Scientist: The surface this antibody Fv covers combines strands, neighbouring loops and a helical patch on a GST N-terminal domain-containing protein from a Gammaproteobacteria bacterium.

The target is: MLMLYGHPLSAPTREIRVLCHQLSIEYEMVVVQQTEDPYLPEALNPLCKVPMIDDDGFVLSEVHAIQRYLVQSRCAAEQLYPAQIKARAVADQWLAWQQRLALQSAELLYCRKLNPQLEATGRVERAESNLAQLLPELQMALADGSVDGSGCSLVTIAVGVSLQQLSQSGFSLLPWPAIERLRLASAAWPGFALTGADATVSA

The starting design is: VH: EVQLQESGAELVRPGTSVKMSCKAAGYNFLIYYLGWVKQRPGHGLEWIGDILPFYGLANYNEKFKGKATLTADTSSSTAYMQLSSLTSEDSALYYCARRDSSPEENKSYWGQGTLVTVSA VL: DIVMTQSPASLSASVGETVTITCRASENVHFLLTWYQQKQGKSPQLLVYNAKKLAEGVPSRFSGSGSGTQFSLKINSLQPEDFGSYYCQHYSYPRSTFGTGTKLEIK

In silico complex, binder last:
Amino acid sequence: MLMLYGHPLSAPTREIRVLCHQLSIEYEMVVVQQTEDPYLPEALNPLCKVPMIDDDGFVLSEVHAIQRYLVQSRCAAEQLYPAQIKARAVADQWLAWQQRLALQSAELLYCRKLNPQLEATGRVERAESNLAQLLPELQMALADGSVDGSGCSLVTIAVGVSLQQLSQSGFSLLPWPAIERLRLASAAWPGFALTGADATVSA
Amino acid sequence: EVQLQESGAELVRPGTSVKMSCKAAGYNFLIYYLGWVKQRPGHGLEWIGDILPFYGLANYNEKFKGKATLTADTSSSTAYMQLSSLTSEDSALYYCARRDSSPEENKSYWGQGTLVTVSA
Amino acid sequence: DIVMTQSPASLSASVGETVTITCRASENVHFLLTWYQQKQGKSPQLLVYNAKKLAEGVPSRFSGSGSGTQFSLKINSLQPEDFGSYYCQHYSYPRSTFGTGTKLEIK
Repeated sequence: MLMLYGHPLSAPTREIRVLCHQLSIEYEMVVVQQTEDPYLPEALNPLCKVPMIDDDGFVLSEVHAIQRYLVQSRCAAEQLYPAQIKARAVADQWLAWQQRLALQSAELLYCRKLNPQLEATGRVERAESNLAQLLPELQMALADGSVDGSGCSLVTIAVGVSLQQLSQSGFSLLPWPAIERLRLASAAWPGFALTGADATVSA
Repeated sequence: EVQLQESGAELVRPGTSVKMSCKAAGYNFLIYYLGWVKQRPGHGLEWIGDILPFYGLANYNEKFKGKATLTADTSSSTAYMQLSSLTSEDSALYYCARRDSSPEENKSYWGQGTLVTVSA
Repeated sequence: DIVMTQSPASLSASVGETVTITCRASENVHFLLTWYQQKQGKSPQLLVYNAKKLAEGVPSRFSGSGSGTQFSLKINSLQPEDFGSYYCQHYSYPRSTFGTGTKLEIK
């Protein structure tokens, strides 16, 4: 049995849950209470390395390492994570890029919705400035096909989770139409539908 | 310090509804699950369900689907439980409790309980 | 729908005795089991979490054991303050269930 240590509010946790549902991987989640402030030290996180999996005694942390392990150990379709060396390197590049996006989307959600007292600190304005630099890069990559926005992959799962988090924070993606199309399309994927705000997974 | 303050005792008639509250203080109400537990006199504990206030969505014990409705008001840091179509079997003490499933969490936080008495 | 069954339902014992309470889950709950103590007129208090770990301030005479579907709470050398009710609980998101309870009475 795959055990997942995480939290429903954690975007990295959701990246793993989406993948599990897309691959029909059975798992049980242990909810680990942690701060949702993306800039606080990990020492405030009870496990220090959430999200973390335990796959029949094999313990692994780091969201993208976990995703790569799951797709390869479960023989997932190549669209999720390419086997060809150059295509894989490009996928890995966008997964690394997504961590910068994820920091900003988590920051906006936290400052606007989870702890609104922080809006007066300038953290929202800084996050919006950083997004103004990051989002044009993604928009161009989707438009020219460098990132395949037409289907589910490790890259589009990771990016999609950050895009849903931006939407939850009230941030508008309308200035970037290819990005907004990806956000809308990914929301309908089984993994996103099953891990959204309507967390009635026992039904 | 974490505190959960429940609303006062309720005396109600069969067939009606009752809504009780649990006011949280001393922690970020939005990001912790808050559970509800039923205890009838001389009986054990029953988990009714829980709610993560930021999402406002609840998980229910199948036995209580249709009986209990869990909500949260984030502006007041207050969780609510409504019980509908009351019968004598709903006469019980109802606790709210912050969920204690964290590996680091070695304390539990419970309200004082809300006594509901259903009588004709 | 995980059913948690405790045994025995009630138990009489003397101060100084050692007692064991068991909890059986209808499904594998791994280590996701908690033990509570409830004294008359009080809210439940955490004793053991993650099947085996003692909560803060809990005396070392308490110990939890087990995994999967079979769990035990052992109380060595009973003290007067140990009498009351004991409950196990599992939580495997999004499900949770309390055990049927064990009442520990002074003999």

Colleague: All structures and binding changes here are computed predictions, not experimental observations. Binder residues carry VH or VL, and residues without a chain label belong to the target. Numbering runs sequentially along each chain.

Scientist: The first candidate combines VH N28D, VH L52A, VL N28W and VL L32F. VH N28 hydrogen-bonds to the L114 backbone, VH L52 lies against H7, P8 and L9, VL N28 has no lasting contact, and VL L32 touches V30. Should I prioritize making it?

Colleague: No, predicted binding falls sharply, so the start remains the current lead. The candidate cannot be placed reliably on the target. Alanine at VH 52 may leave a gap, but no edit can be blamed individually.

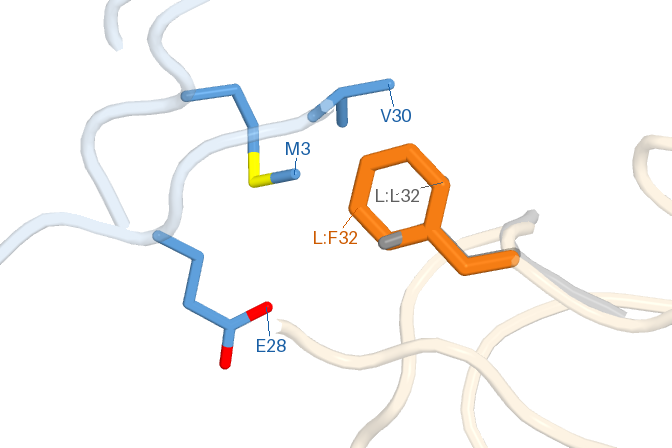
VL L32F is overlaid on the earlier pose near M3, E28 and V30, with the old side chain gray, the new one orange and target residues blue. Dashes in these pictures mark polar contacts in a single prediction; only those that persist from model to model count as bonds in the text.

Scientist: Next come VH L52V, VH F54W, VH L57Y and VH E104V. VH L52 covers H7 through L9, VH F54 meets L9, L109, K113 and L114, VH L57 grazes A197, and VH E104 touches P46. Does this bind more tightly than the current lead?

Colleague: No, far less tightly in the prediction, with no dependable binding arrangement. Shrinking one side chain and enlarging another around L9 could spoil the fit, though the other edits may contribute.

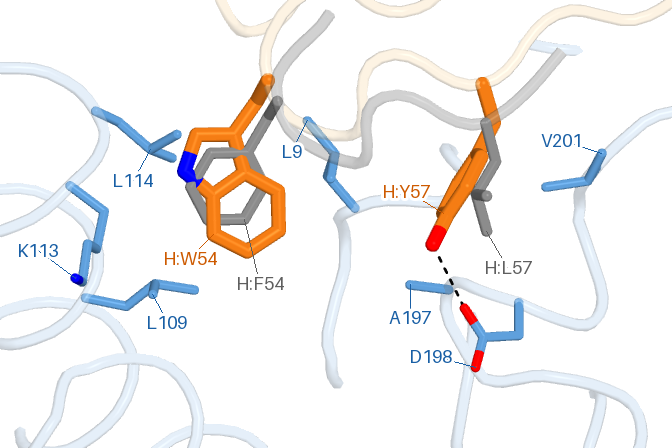
VH F54W and VH L57Y appear with target L9, L109, K113, L114 and A197.

Scientist: Consider VH L52D, VH Y55F, VH S102E and VL H30S. Beside VH L52, VH Y55 contacts P8 and L9 and hydrogen-bonds to the P8 backbone. VH S102 brushes Q33 and P46, and VL H30 touches M3. Which way, if any, does binding move?

Colleague: Steeply downward, as modelled, and the new contacts are uncertain. Burying aspartate's charge against P8 and L9 is plausibly costly, and phenylalanine lacks tyrosine's hydrogen-bonding hydroxyl, but neither effect is isolated.

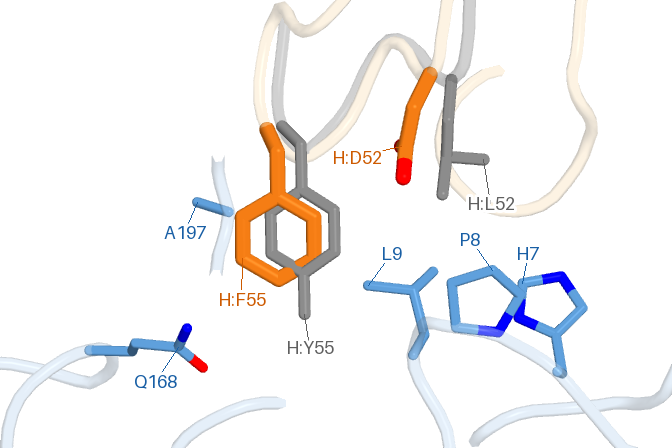
VH Y55F and VH L52D are overlaid on the earlier pose near target H7, P8 and L9.

Scientist: Now take VH F54L, VH Y55E, VH L57V and VH S102I. The original rings share L9, while VH L57 skims A197 and VH S102 skims Q33 and P46. Quick question: does this bind better?

Colleague: No, it is predicted to bind much worse, without a trustworthy position on the target. Losing both rings may remove too much nonpolar contact. We keep the starting design.

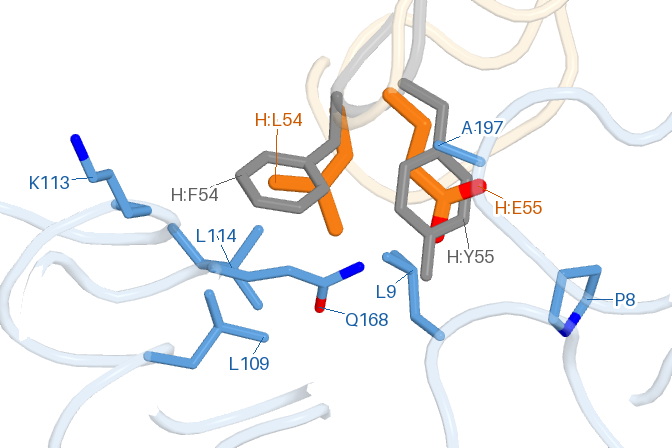
VH Y55E and VH F54L are overlaid on the earlier pose near target P8, L9, K113 and L114.

Scientist: VH P103L replaces a proline in CDR-H3 that rests against L47. Is binding lower or higher afterward?

Colleague: Higher, by prediction, and this becomes the current lead. The leucine reaches Y5, V32 and V50, while VH S101 gains a backbone-to-backbone hydrogen bond with Q33. Its longer nonpolar side chain probably fills the space better, and removing proline's constraint may help the loop settle.

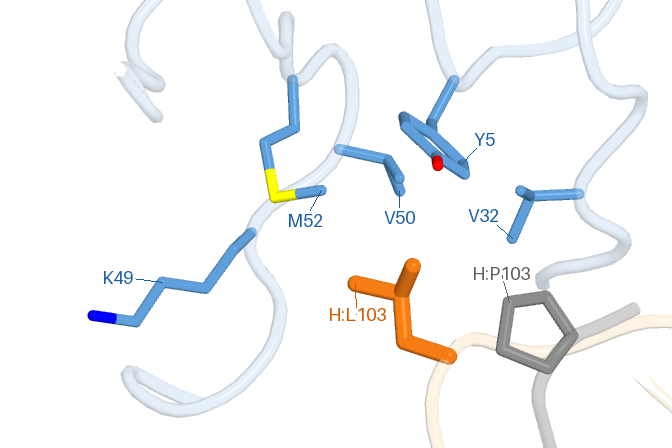
VH P103L is shown near target Y5, V32 and V50, with the old binder overlaid on the new pose.

Scientist: On that background come VH Y32F, VH Y55D, VH L57S and VL H30R. VH Y32 touches Q33, VH Y55 covers P8, L9 and A197, VH L57 grazes A197, and VL H30 meets M1 and M3. Is this one to prioritize?

Colleague: Yes, computed binding rises, and all four edits carry forward. VH F32 touches Q33 and Q34, VH D55 keeps only A197, VH S57 has no persistent contact, and VL R30 touches M1 and forms a salt bridge with E28. The binder shifts, gaining backbone hydrogen bonds to Q33 from VH Y33 and VH R99 but losing one from VH I31, while VL Y91 leaves V31. The gains may outweigh the losses, though no single edit earns the credit.

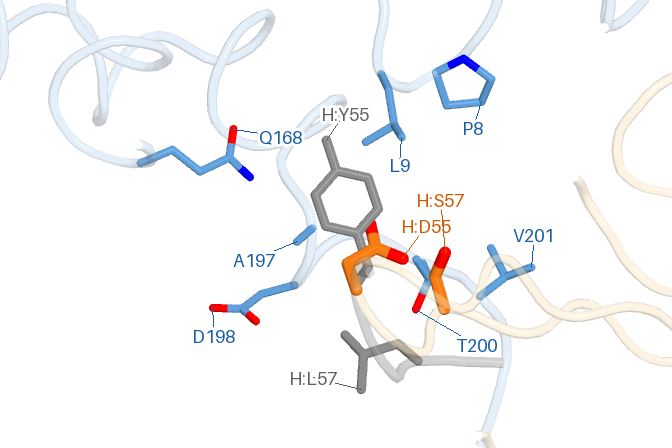
VH Y55D and VH L57S appear with target P8, L9, A197 and D198.

Scientist: VL R30G removes the arginine that touches M1 and pairs with E28. Does this candidate bind more tightly than the current lead?

Colleague: No, about as tightly in the prediction, so arginine stays. Glycine only brushes M1 and cannot form the salt bridge, which suggests that this charge pair adds little.

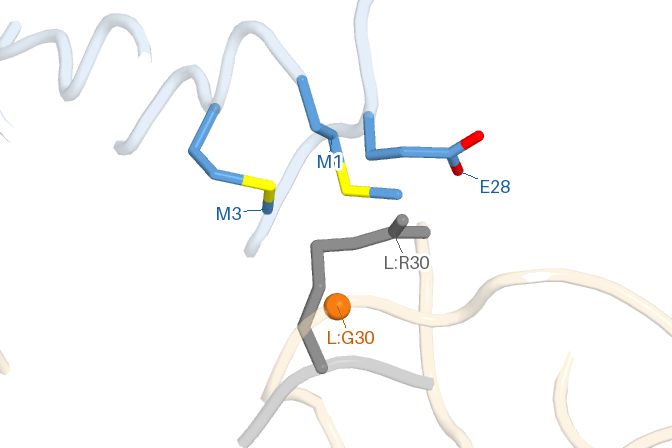
VL R30G appears with target M1, M3 and E28.

Scientist: VH F54W, alone this time, enlarges the ring lying against L9, K113 and L114. In what direction, if any, does binding move?

Colleague: Downward, as computed, so phenylalanine stays. Tryptophan keeps those neighbours and adds L109, so the contacts alone don't explain the drop. Its bulk may fit awkwardly between the target's loop and helix.

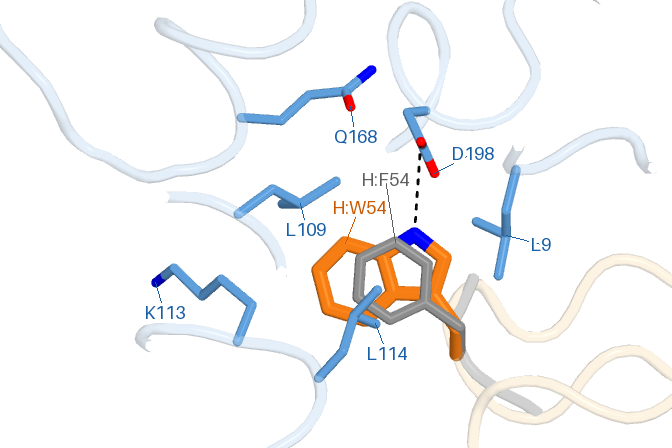
VH F54W appears with target L9, L109, K113 and L114.

Scientist: VH F54L puts a smaller side chain in that same spot by L9, K113 and L114. Does it make binding better?

Colleague: No, predicted binding is far worse. Leucine retains L9 and L114 but loses K113. Elsewhere, VH S101 gains a hydrogen bond to the V31 backbone, the VL R30 salt bridge breaks, and VH E105 approaches the like-charged E36. With tryptophan also falling short, the site seems to suit phenylalanine's size and flat shape.

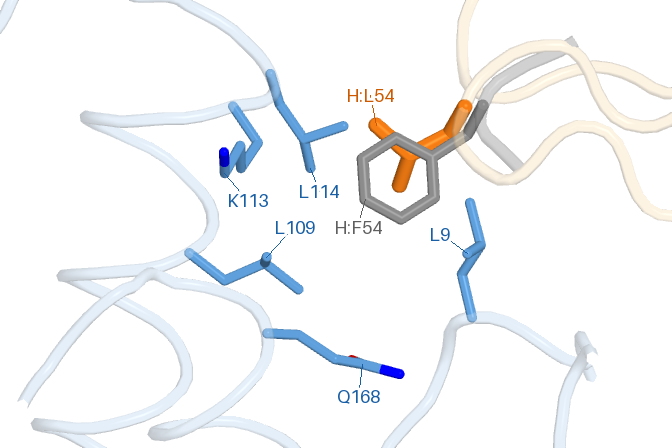
VH F54L appears with target L9, L109, K113 and L114.

Scientist: VL F31L replaces a ring that now only grazes Y5. Is binding lower or higher?

Colleague: Neither, it is modelled as essentially the same, and the edit is set aside. Leucine makes no lasting contact, while VL Y91 regains V31. The position appears peripheral.

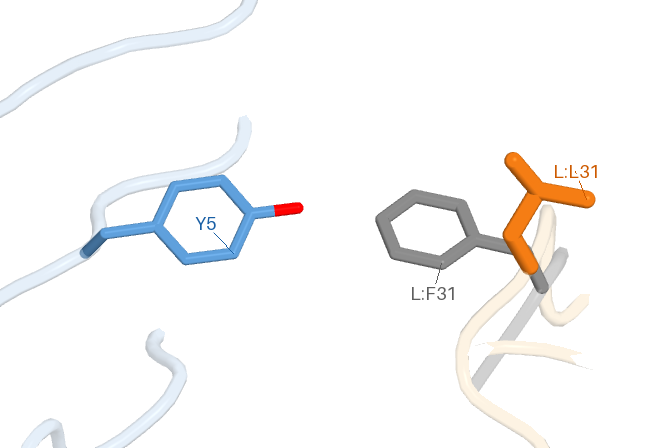
VL F31L appears with target Y5.

Scientist: VH I31Q changes a residue that touches L9 and L114 and hydrogen-bonds through its backbone to H7. Should I prioritize it?

Colleague: There is no particular reason to, since expected binding is about unchanged. Glutamine loses the nonpolar contacts but keeps the backbone bond, and VL Y91 picks up V31. The backbone may matter more than the side chain here. Isoleucine stays.

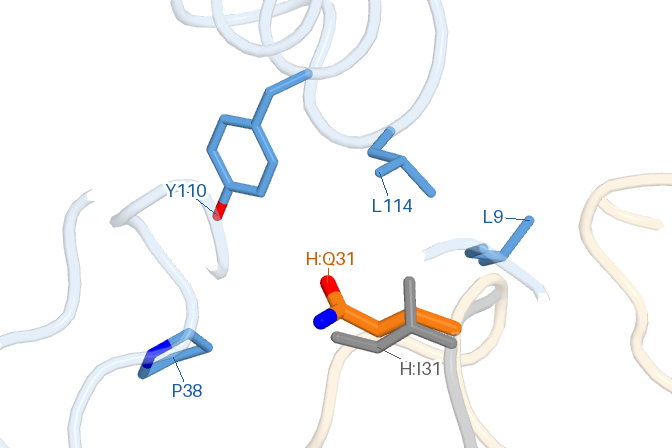
VH I31Q appears with target L9, Y110 and L114.

Scientist: VH D55Y puts tyrosine back where aspartate touches A197. Does that bind more tightly than the current lead?

Colleague: Yes, more tightly by prediction, and it becomes the current lead. The ring spans P8, L9, D198 and A199, probably covering nonpolar surface that a short, charged side chain cannot. So the earlier group of edits may have improved despite its aspartate.

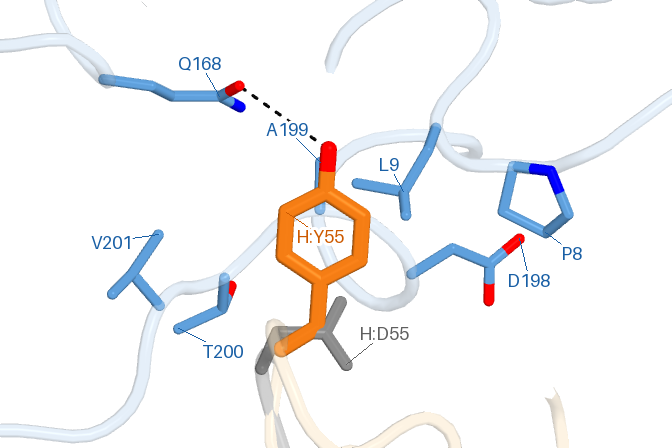
VH D55Y appears with target P8, L9, D198 and A199.

Scientist: VH D100Q alters an aspartate nestled against Q33 and Q34. Which way does binding move, if at all?

Colleague: Sharply downward in the prediction, so aspartate stays. Glutamine finds no stable contact and the binder shifts. VH F32 loses Q34, and VH Y33 loses V31 and its backbone bond to Q33. New contacts from VH I31, VH L52 and VH Y55 apparently don't compensate. The short acidic side chain may help hold the loops in register.

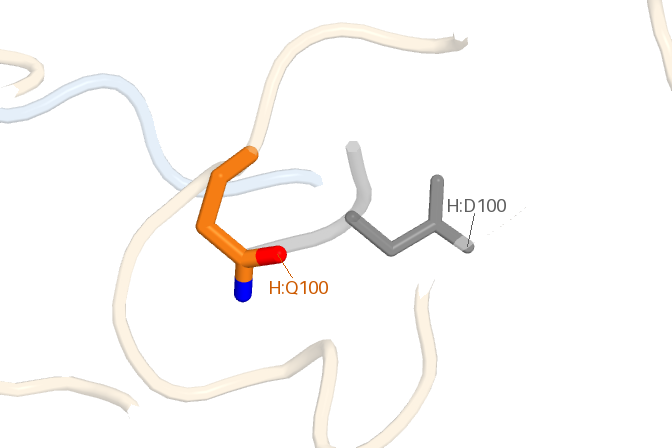
VH D100Q is shown with the old binder overlaid on the new pose and no target residue near enough to draw.

Scientist: Next are VH Y55N, VH G56T, VH S57N and VH S101Y. VH Y55 spans P8, L9, D198 and A199, VH G56 skims S202, VH S57 skims D198, and VH S101 shares a backbone hydrogen bond with Q33. Does binding get better?

Colleague: No, computed binding is worse. Both asparagines hydrogen-bond to D198, VH N55 to its backbone, and VH T56 still skims S202. VH Y101 keeps the backbone bond and adds V30, while VH Y33 leans against Q33. These gains may not repay the lost ring over P8 and L9, though the edits aren't separated.

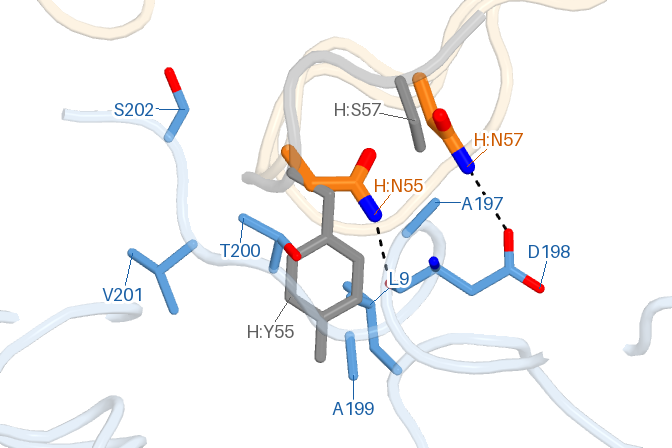
VH Y55N and VH S57N appear with target L9, D198, A199 and S202.

Scientist: Take VH Y33F, VH R98D, VH D100L and VL Y93N. VH Y33 touches P8 and V31 and has a backbone bond to Q33. VH R98 brushes Q33 through T35, and VH D100 meets Q33 and Q34. VL Y93 covers P8, M29 and V31, pairing backbones with M29. Is binding lower or higher?

Colleague: Much lower, as modelled. VH F33 keeps P8 and V31, VH D98 and VH L100 make no consistent contact, and VL N93 retains only V31. The binder shifts, VH F33 and VH R99 lack the backbone bonds to Q33, and VH L103 loses contact with M52. The resemblance to VH D100Q makes the missing aspartate a suspect, without clearing the other edits.

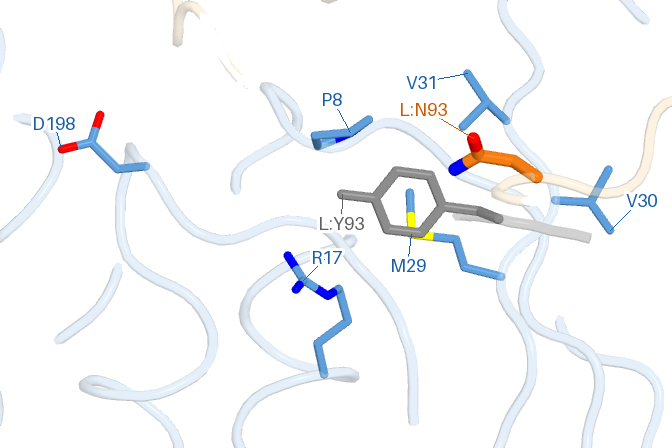
VL Y93N appears with target P8, M29 and V31.

Scientist: Another candidate has VH F32L, VH L52Y, VH F54W and VL R30Q. VH F32 touches Q33 and Q34, VH L52 meets H7 and L9, and VH F54 meets L9, K113 and L114. VL R30 contacts M1 and M3 and pairs with E28. Does it deserve priority?

Colleague: No, predicted binding drops a long way, and its placement is too uncertain to assign contacts. Two enlarged side chains may crowd L9, and tryptophan is already unfavorable alone.

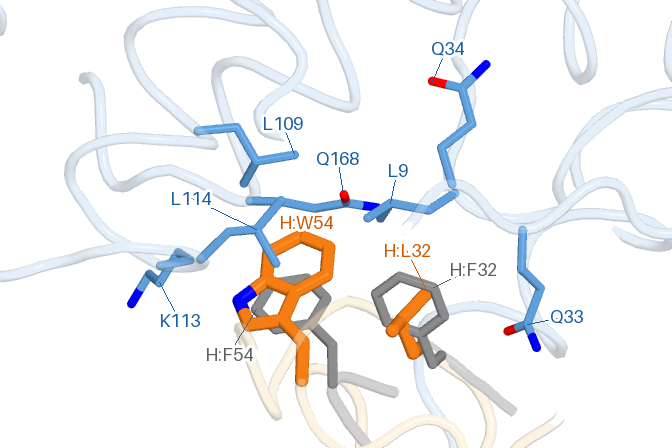
VH F54W and VH F32L appear with target L9, Q33, Q34, K113 and L114.

Scientist: VH Y33F alone removes the hydroxyl from the residue touching P8 and V31 and bonded to Q33. Does it bind more tightly than the current lead?

Colleague: No, about as tightly by prediction, so tyrosine stays. Phenylalanine keeps those contacts and the backbone bond and also rests against Q33, while VH Y55 loses A199. The hydroxyl looks dispensable.

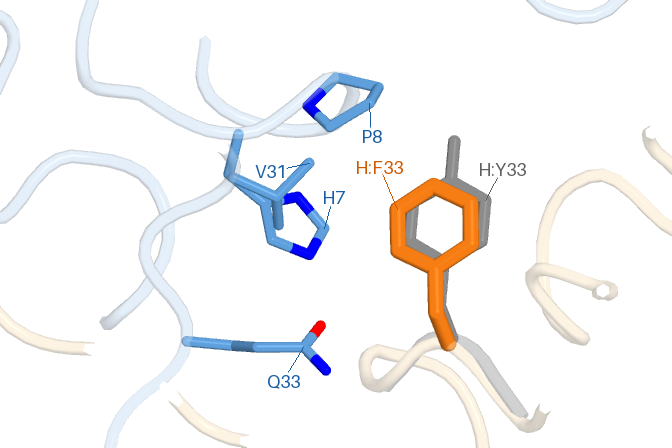
VH Y33F appears with target H7, P8, V31 and Q33.

Scientist: Which design comes out best overall?

Colleague: The one carrying VH Y32F, VH L57S, VH P103L and VL H30R, with VH Y55 restored. It is predicted to bind far better than the start, and its interface is modelled with confidence.

Its sequence is: VH: EVQLQESGAELVRPGTSVKMSCKAAGYNFLIFYLGWVKQRPGHGLEWIGDILPFYGSANYNEKFKGKATLTADTSSSTAYMQLSSLTSEDSALYYCARRDSSLEENKSYWGQGTLVTVSA VL: DIVMTQSPASLSASVGETVTITCRASENVRFLLTWYQQKQGKSPQLLVYNAKKLAEGVPSRFSGSGSGTQFSLKINSLQPEDFGSYYCQHYSYPRSTFGTGTKLEIK

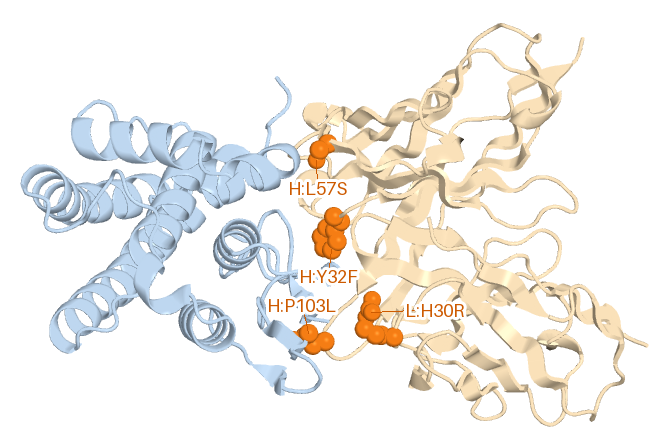
The final complex shows the target in pale blue and the binder in pale orange, with side chains that differ from the start as orange spheres.

Scientist: What does this target want from a binder?

Colleague: The predictions favor well-sized rings around L9: phenylalanine at VH 54, reaching helical K113 and L114, and tyrosine at VH 55, bridging P8 and L9 to D198 and A199. They favor leucine at VH 103, which ends up against Y5, K49 and M52. At the Q33 and Q34 loop, they favor aspartate at VH 100, alongside backbone hydrogen bonds from VH Y33, VH R99 and VH S101.

Either tyrosine or phenylalanine serves at VH 33, and VH 31, VL 30 and VL 31 tolerate the single edits tried. VH L52 and VL Y93 seem worth keeping, although that evidence comes only from combined edits. The predictions argue against enlarging or shrinking VH F54, replacing VH D100, or trading the VH Y55 ring for a short polar side chain, even one that adds a hydrogen bond.